Nanobody swaps against the curli assembly protein CsgC

The target was the curli assembly protein CsgC from Hymenobacter psychrotolerans.

Target sequence: MALKLFLGLIMASLFQGVPKAQLPCQASIIFQQPEAGQLSVQAQCQNNTAAEFRIRYDMVQEKQGPSGSTSNRQSGWATVGAGQRKILSSIRLSMQPADAYSVQLRIFDQQGQLVAQDSLVRPAR

Starting nanobody, numbered sequentially like the target: DVQLQASGGGSVQAGGSLRLSCVASQNLPPDTVMGWYRQVPGSQRERVALILDVFVFYAGSVEGRFTISRDNAKNSIYLQMNNLKPEDSAVYYCRAFNEDDYWGQGTQVTVSS

Backbone model:
């Protein structure tokens, strides 16, 4: 009885106190505007664990509007150190206010399971 | 140090509307990305909407229903949420990101059937 209560308290503390430790990786799409009319789009992975891991990433983006239509896919493998925030890929593109844009970042473990994702849509204006 | 104060959450029925507000304690550089994230217990925080200068971006699940906006005079961003669905129920957090990363405390949105 005492051992079950002790284990229960430990599990509850770990669950409540370290929510990010449940998620091995966090995917982020980071936007920057280096110059007017230009958008920098970066794929990042934050390793929230104490162990190095190897991932495969896939970033798909589409743009449509006055500047024309484009579609781009960037993918590869990366090793992300314990606690590291690693830039996986980066692209710069011209962007006008009327352009529609979408981007999706997916991160997979070595077994091919999706472990993190991020996505965004910019509607046409 | 920058503090973000989010407000405007509450309970509504499906199809309803809410407007969230986030006030920064001081002016932020114009290259600061500001936005809204949401989290359901047991899940990762997911990005909902971002604003960078004149560019706005949305999660596909909210595009067409949610509108992010900014009022520089009040150091504030807003999230107008229309046609709310039960799946939109979450704690909503505002974020400001440049060289530094700031988060607000969150505001609860509950949408009932």
């Amino acid at each position: 009885m005492a051992l079950k209560l002790f284990l229960g308290l430990i599990m509850a503390s770990l669950f409540q106190g370290v929510p990010k430790a449940q998620l091995p990786c966090q995917a982020s799409i980071i936007f920057q505007q280096p110059e007017a009319g230009q958008l920098s789009v970066q794929a990042q992975c934050q390793n929230n664990t104490a162990a190095e891991f190897r991932i495969r990433y896939d970033m798909v983006q589409e743009k449509q509007g006055p500047s024309g239509s484009t579609s781009n896919r960037q993918s590869g493998w990366a090793t992300v150190g314990a606690g590291q925030r690693k830039i996986l890929s980066s692209i710069r593109l011209s962007m006008q206010p009327a352009d529609a844009y979408s981007v999706q970042l997916r991160i997979f473990d070595q077994q091919g399971q999706l472990v993190a994702q991020d996505s965004l849509v910019r509607p046409a204006r | 140090d920058v503090q973000l104060q989010a407000s405007g959450g509450g309970s509504v029925q499906a199809g309803g509307s809410l407007r969230l507000s986030c006030v920064a304690s001081q002016n932020l550089p114009p290259d600061t990305v500001m936005g809204w994230y949401r989290q359901v217990p047991g899940s990762q925080r997911e990005r909902v909407a971002l604003i960078l200068d004149v560019f706005v971006f949305y999660a596909g699940s909210v595009e067409g229903r949610f509108t992010i906006s900014r009022d520089n005079a009040k150091n504030s961003i807003y999230l107008q949420m229309n046609n709310l669905k039960p799946e939109d129920s979450a704690v909503y957090y505002c974020r400001a990101f440049n060289e530094d990363d700031y988060w607000g405390q969150g505001t609860q949105v509950t949408v009932s059937s």

All structures and outcomes here were computed rather than measured, so real binding may differ.

Step 1, Leu52→Met/Phe55→Leu/Ala59→Ser/Phe97→Ile, ranked about level with the starting design, which remained the baseline. In CDR2, Met52 covered the target's Phe31, Gln32 and Gln33 just as leucine had. Leu55 kept the target's Met95 and Arg122 but no longer reached Gln33, to which the binder's Asp53 also lost its hydrogen bond. Positions 59 and 97 were marginal before and after. Trading hydrophobic side chains seemed tolerable here.

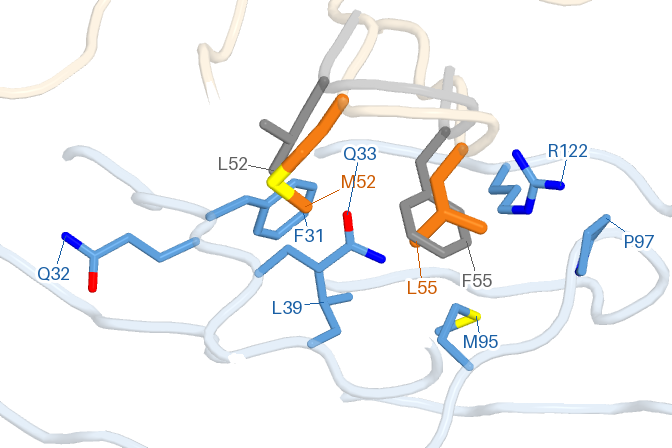
Phe55→Leu and Leu52→Met near target Phe31, Gln33, Met95 and Arg122, with old side chains gray, new ones orange and target residues blue. Here and below, any dashes link polar atoms that lie close in one sampled model; the text goes by what most predictions agree on, which may be fewer bonds.

Step 2, Val33→Tyr/Asp53→His/Phe57→Thr/Phe97→Met, was a large predicted loss, and no reliable complex emerged. The binder's Phe57 had lain against the target's Phe31, Leu39, Tyr101, Leu120 and Arg122. Small, polar threonine could hardly cover that mostly hydrophobic patch, making it the likeliest suspect of the four.

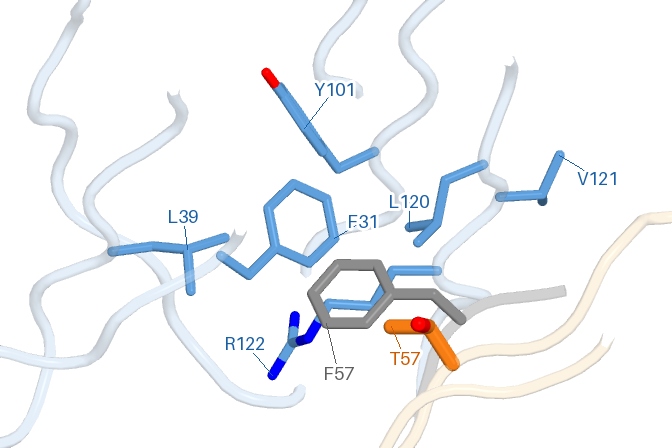
Phe57→Thr with target Phe31, Leu39, Tyr101, Leu120 and Arg122.

Step 3, Val56→Ala alone, ranked far better and became the baseline. This CDR2 valine had only grazed the target's Val121, Arg122 and Pro123. With alanine, the backbone at 56 hydrogen-bonded to Arg122, and the binder's neighbouring Phe55 reached the target's Pro97. Removing the branched side chain probably let the loop settle closer.

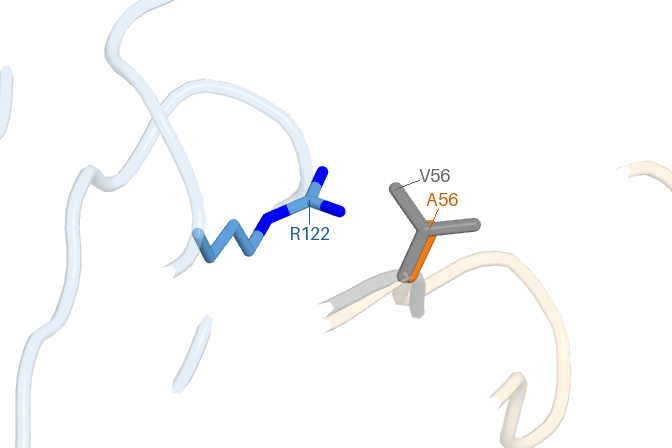
Val56→Ala beside target Arg122.

Step 4, Asp31→Asn/Leu52→Ile/Phe55→Tyr/Ala56→Pro, was expected to reduce affinity and was dropped. Tyr55 added a hydrogen bond to the backbone of the target's Met95, Ile52 exchanged the target's Gln32 for Leu39, and Asn31 stayed peripheral. Pro56, however, lost the backbone bond to the target's Arg122. Proline has no amide hydrogen and restricts the loop's shape, either of which could explain that.

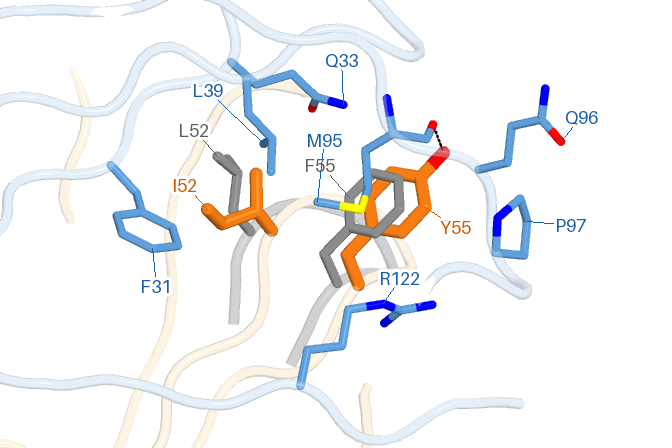
Phe55→Tyr and Leu52→Ile near target Phe31, Leu39, Met95 and Arg122.

Step 5, Leu50→Glu/Ala56→Tyr/Tyr58→Asp/Ala59→Asp, was far inferior by the score, and the binder shifted on the target. Glu50 gave up leucine's contact with the target's Phe31. Tyr56 reached the target's Pro123 and Arg125 but lost the bond to Arg122, while Asp58 kept the backbone pairing with the target's Val121 without covering Pro123. Three new acids along a largely nonpolar surface were probably costly.

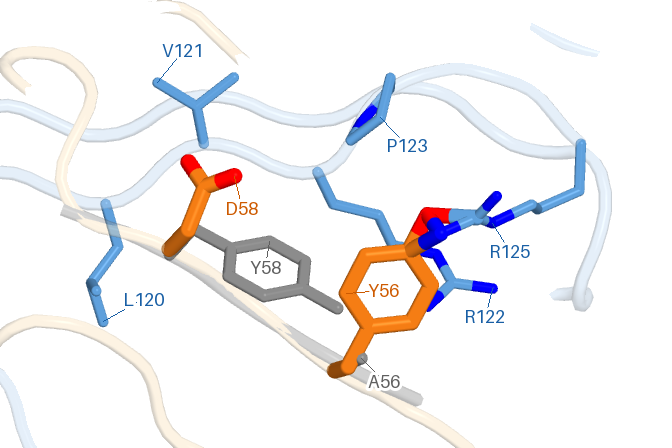
Ala56→Tyr and Tyr58→Asp along target residues Leu120 to Pro123 and Arg125.

Step 6, Leu52→Ile/Asp53→Ser/Phe55→Tyr, gave a predicted gain and became the baseline. Tyr55 again bonded to the backbone of the target's Met95, as its hydroxyl allows, and rested against Leu39, Gln96 and Arg122. Ile52 held the target's Gln32 and Gln33 but left Phe31, Ser53 hardly made contact, and the binder's Leu50 picked up the target's Leu120. Two of these swaps had appeared in step 4, which strengthened the suspicion against Pro56.

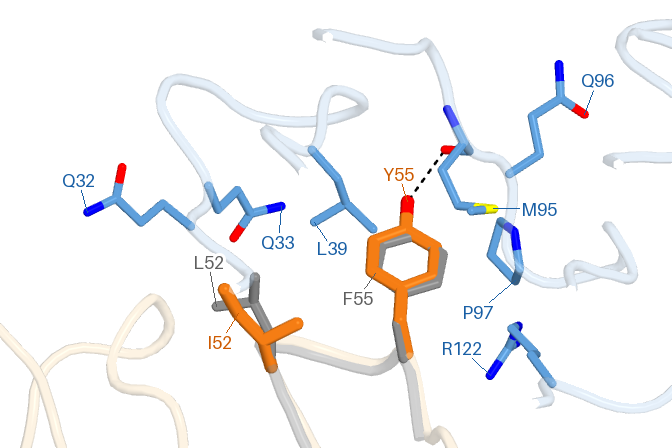
Phe55→Tyr and Leu52→Ile near target Gln32, Gln33, Leu39 and Met95.

Step 7, Ile52→Ser/Tyr55→Ala/Tyr58→Pro, ranked far worse, with no dependable binding mode. Two substantial side chains shrank, and proline replaced a residue whose backbone had paired with the target's Val121. Lost packing and a disrupted strand pairing were both plausible causes.

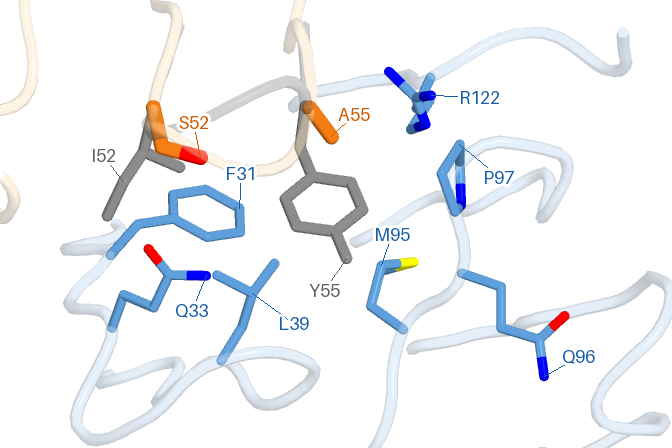
Tyr55→Ala and Ile52→Ser, overlaid on the baseline pose near target Gln33, Leu39, Met95 and Arg122.

Step 8, Ile52→Ser/Ala56→Ser/Tyr58→Phe, was expected to give a much weaker binder. Ser56 and Phe58 preserved their predecessors' contacts. Ser52 replaced packing against the target's Gln32 and Gln33 with a hydrogen bond to Gln33, while the binder's Leu50 and Tyr55 left the target's Leu120 and Leu39, respectively. A small polar group may have been a poor substitute for hydrophobic bulk at 52, though the contacts hardly explained so large a drop.

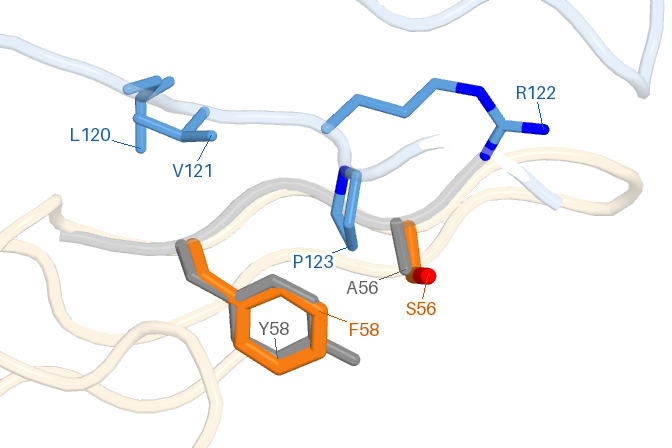
Tyr58→Phe and Ala56→Ser beside target Leu120, Val121, Arg122 and Pro123.

Step 9, Asn98→Leu, ranked worse and was set aside. Neither side chain at this CDR3 position made lasting contact with the target. The same Leu50 and Tyr55 contacts disappeared as in step 8, so the effect was presumably indirect.

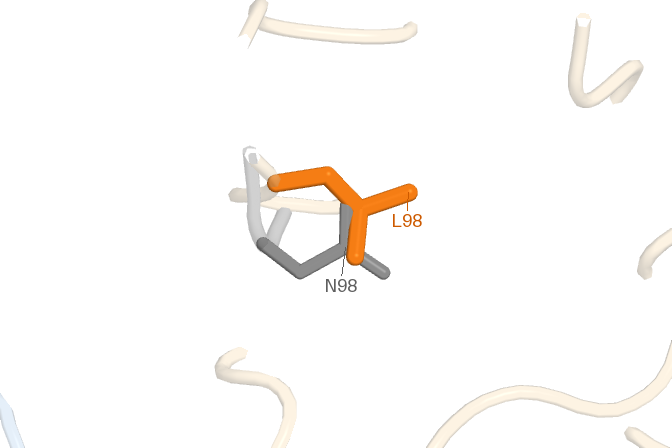
Asn98→Leu, with no target residue near enough to draw.

Step 10, Phe57→Met, left predicted affinity essentially unchanged, and the baseline kept phenylalanine. Methionine still lay against the target's Phe31, Tyr101 and Leu120, although it missed Leu39 and Arg122. This single swap suggested that the patch needed a sizeable hydrophobic group, but not necessarily a ring.

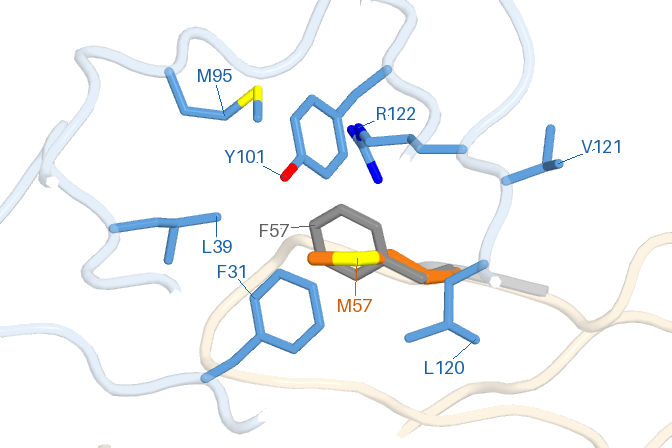
Phe57→Met among target Phe31, Leu39, Tyr101, Leu120 and Arg122.

Step 11, Asp31→Asn/Met34→Leu/Phe97→Arg/Asn98→Leu, was expected to enhance affinity, and all four swaps entered the baseline. In CDR3, Phe97 had made no consistent contact, whereas Arg97 hydrogen-bonded to the backbone of the target's Phe31. Arginine's length and hydrogen-bond donors suit reaching an exposed carbonyl. The other three new residues stayed peripheral or out of contact, and Leu98 alone had been a predicted loss, so Arg97 was the likeliest contributor, though it was never tested alone.

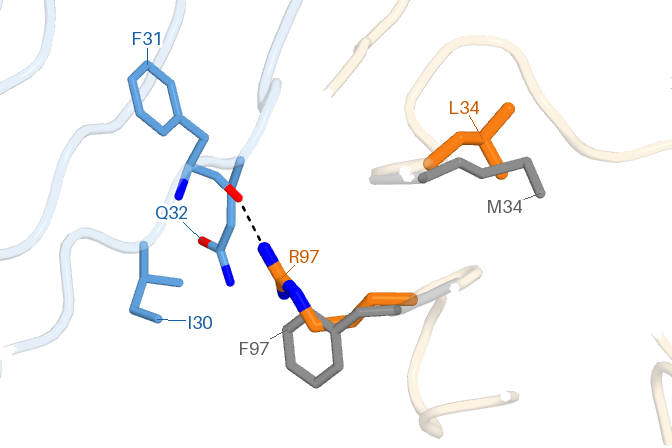
Phe97→Arg and Met34→Leu near target Ile30, Phe31 and Gln32.

Step 12, Tyr55→Phe/Ala56→Pro/Arg97→Lys/Asp100→Gly, brought a large predicted loss. Three hydrogen bonds to the target vanished together: from position 55 to Met95, from 56 to Arg122, and from 97 to Phe31. Phe55 still packed well but lacked the hydroxyl, and Lys97 kept the charge without reproducing arginine's bond. Position 100 was out of contact throughout.

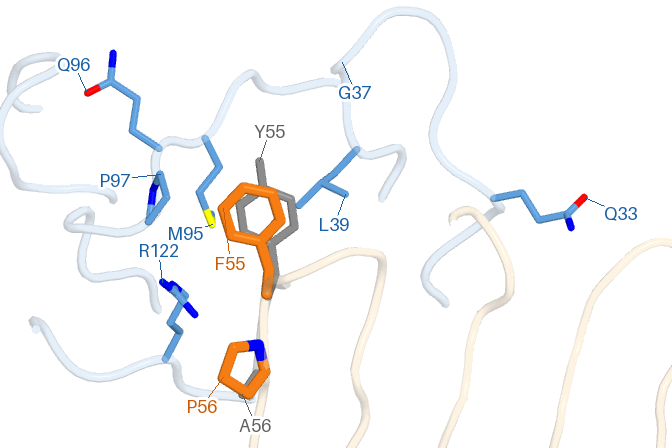
Tyr55→Phe and Ala56→Pro near target Met95, Gln96, Pro97 and Arg122.

Step 13, Ile52→Asp/Ser53→Val/Tyr55→Gly, ranked far below the baseline. Asp52 left the target's Gln32, Gln33 and Leu39 for Pro34, and Val53 met the target's Pro34 and Glu35. Gly55 lost nearly everything tyrosine had provided, and even the binder's unchanged Ala56 lost its bond to the target's Arg122. The new contacts apparently could not make up for stripping the loop of its bulky anchors.

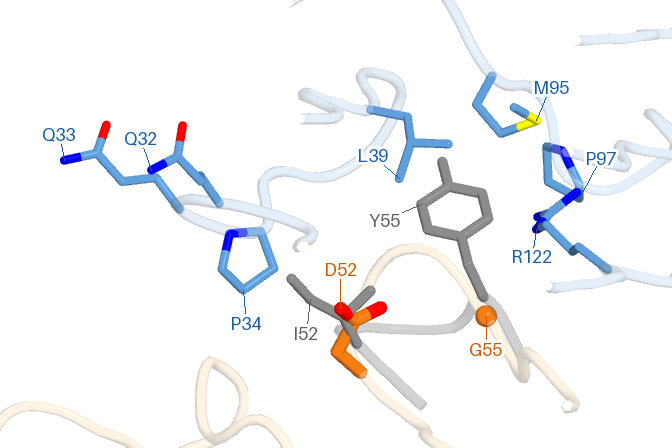
Tyr55→Gly and Ile52→Asp near target Gln33, Pro34, Met95 and Arg122.

Step 14, Val33→Phe/Leu50→Phe/Tyr55→Ile/Tyr58→Pro, was much inferior by the score and yielded no trustworthy pose. Ile55 could not supply tyrosine's hydroxyl, and Pro58 again threatened the pairing with the target's Val121. The two new rings might also have crowded the area around the target's Phe31 and Leu120.

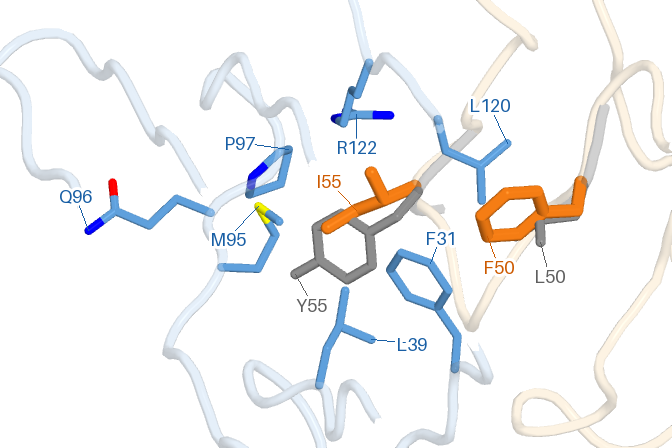
Tyr55→Ile and Leu50→Phe, overlaid on the baseline pose near target Phe31, Met95, Leu120 and Arg122.

Step 15, Ile52→Val/Phe57→Arg/Tyr58→Ile, was a steep predicted loss, again without a credible complex. Arg57 would have put a positive charge into the hydrophobic patch, beside the target's own Arg122. That seemed more disruptive than trimming position 52 or replacing the ring that had covered the target's Pro123, but the swaps were not separated.

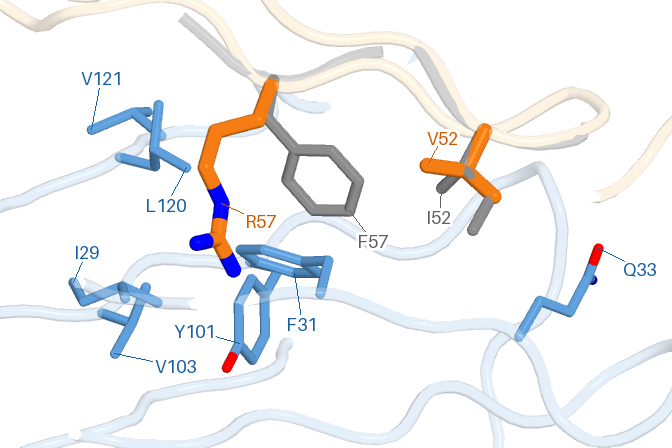
Phe57→Arg and Ile52→Val, overlaid on the baseline pose near target Phe31, Gln33, Tyr101 and Leu120.

Step 16, Leu28→Ile/Ser53→Asn/Ala56→Pro/Arg97→Leu, was expected to reduce affinity sharply. Asn53 gained a hydrogen bond to the target's Gln33, and Ile28 stayed clear of the interface. Pro56 and Leu97, however, gave up the bonds to the target's Arg122 and Phe31, which apparently mattered more.

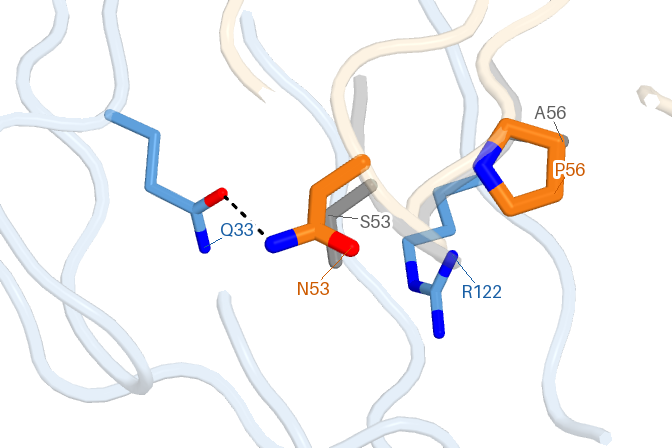
Ala56→Pro and Ser53→Asn beside target Gln33 and Arg122.

Step 17, Pro30→Asn/Ala56→Pro/Arg97→Leu/Leu98→Gly, also ranked far worse. The same two bonds were lost, and Leu97 and Gly98 only brushed the target's Gln33. Asn30 made no contact, while the binder's Asn31 found the target's Gln33 and Pro34. Once more, extra contact with that target loop did not appear to compensate.

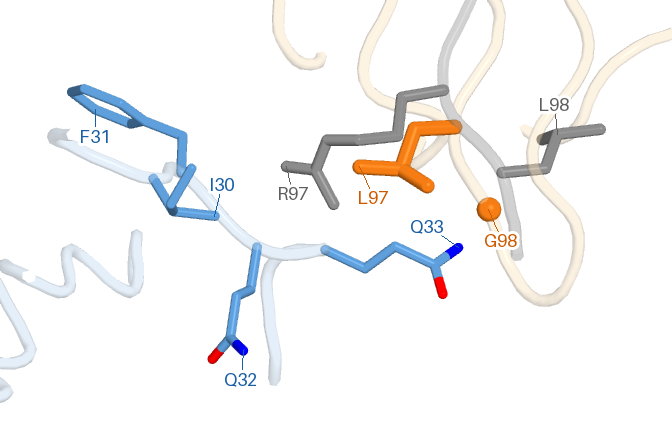
Arg97→Leu and Leu98→Gly near target Ile30, Phe31, Gln32 and Gln33.

Step 18, Pro30→Ser/Val33→Glu/Ala56→Pro/Glu99→Ser, was expected to be a much weaker binder. Ser30 and Ser99 were out of contact, and Glu33 placed a charge at the edge of the target's Phe31. Pro56 lost the bond to the target's Arg122, this time with Arg97 retained. Every variant carrying Pro56 had ranked worse, although always alongside other swaps.

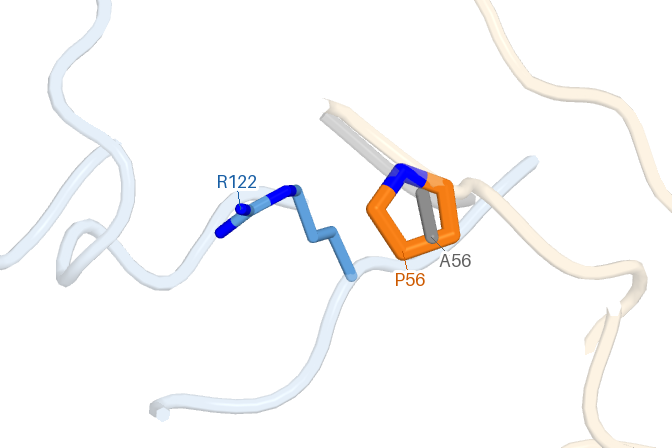
Ala56→Pro beside target Arg122.

The best design was therefore the baseline from step 11, which ranked far better than the start and had a confidently predicted interface. It carried Asp31→Asn/Met34→Leu/Leu52→Ile/Asp53→Ser/Phe55→Tyr/Val56→Ala/Phe97→Arg/Asn98→Leu.

Final sequence: DVQLQASGGGSVQAGGSLRLSCVASQNLPPNTVLGWYRQVPGSQRERVALIISVYAFYAGSVEGRFTISRDNAKNSIYLQMNNLKPEDSAVYYCRARLEDDYWGQGTQVTVSS

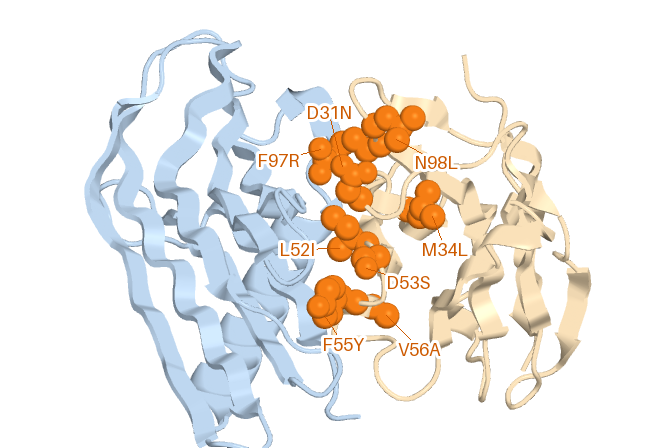
The final complex, with the target pale blue, the binder pale orange and side chains that differ from the start as orange spheres.

For this target, the predictions favored an interface built around CDR2. Binder position 57 needed a large hydrophobic side chain, phenylalanine or methionine, against the target's Phe31, Tyr101 and Leu120. Position 56 did best with alanine, leaving its backbone free to bond to the target's Arg122, and this was the only gain traced to a single swap. The best design used Tyr55 to bond to the target's Met95 backbone, Tyr58 to pair with Val121 and cover Pro123, and aliphatic residues at 50 and 52 for packing. Outside CDR2, Arg97 reached the target's Phe31 backbone, the framework's Arg47 formed a salt bridge with the target's Asp118, and the framework's Glu63 rested against the target's Val121.

The predictions argued against proline at 56 or 58, polar or charged residues at 50, 52 or 57, tiny residues at 55, and giving up Arg97, although those warnings all came from combined swaps. They favored keeping the hydrophobic packing and backbone hydrogen bonds over adding contacts around the target's Gln33 and Pro34.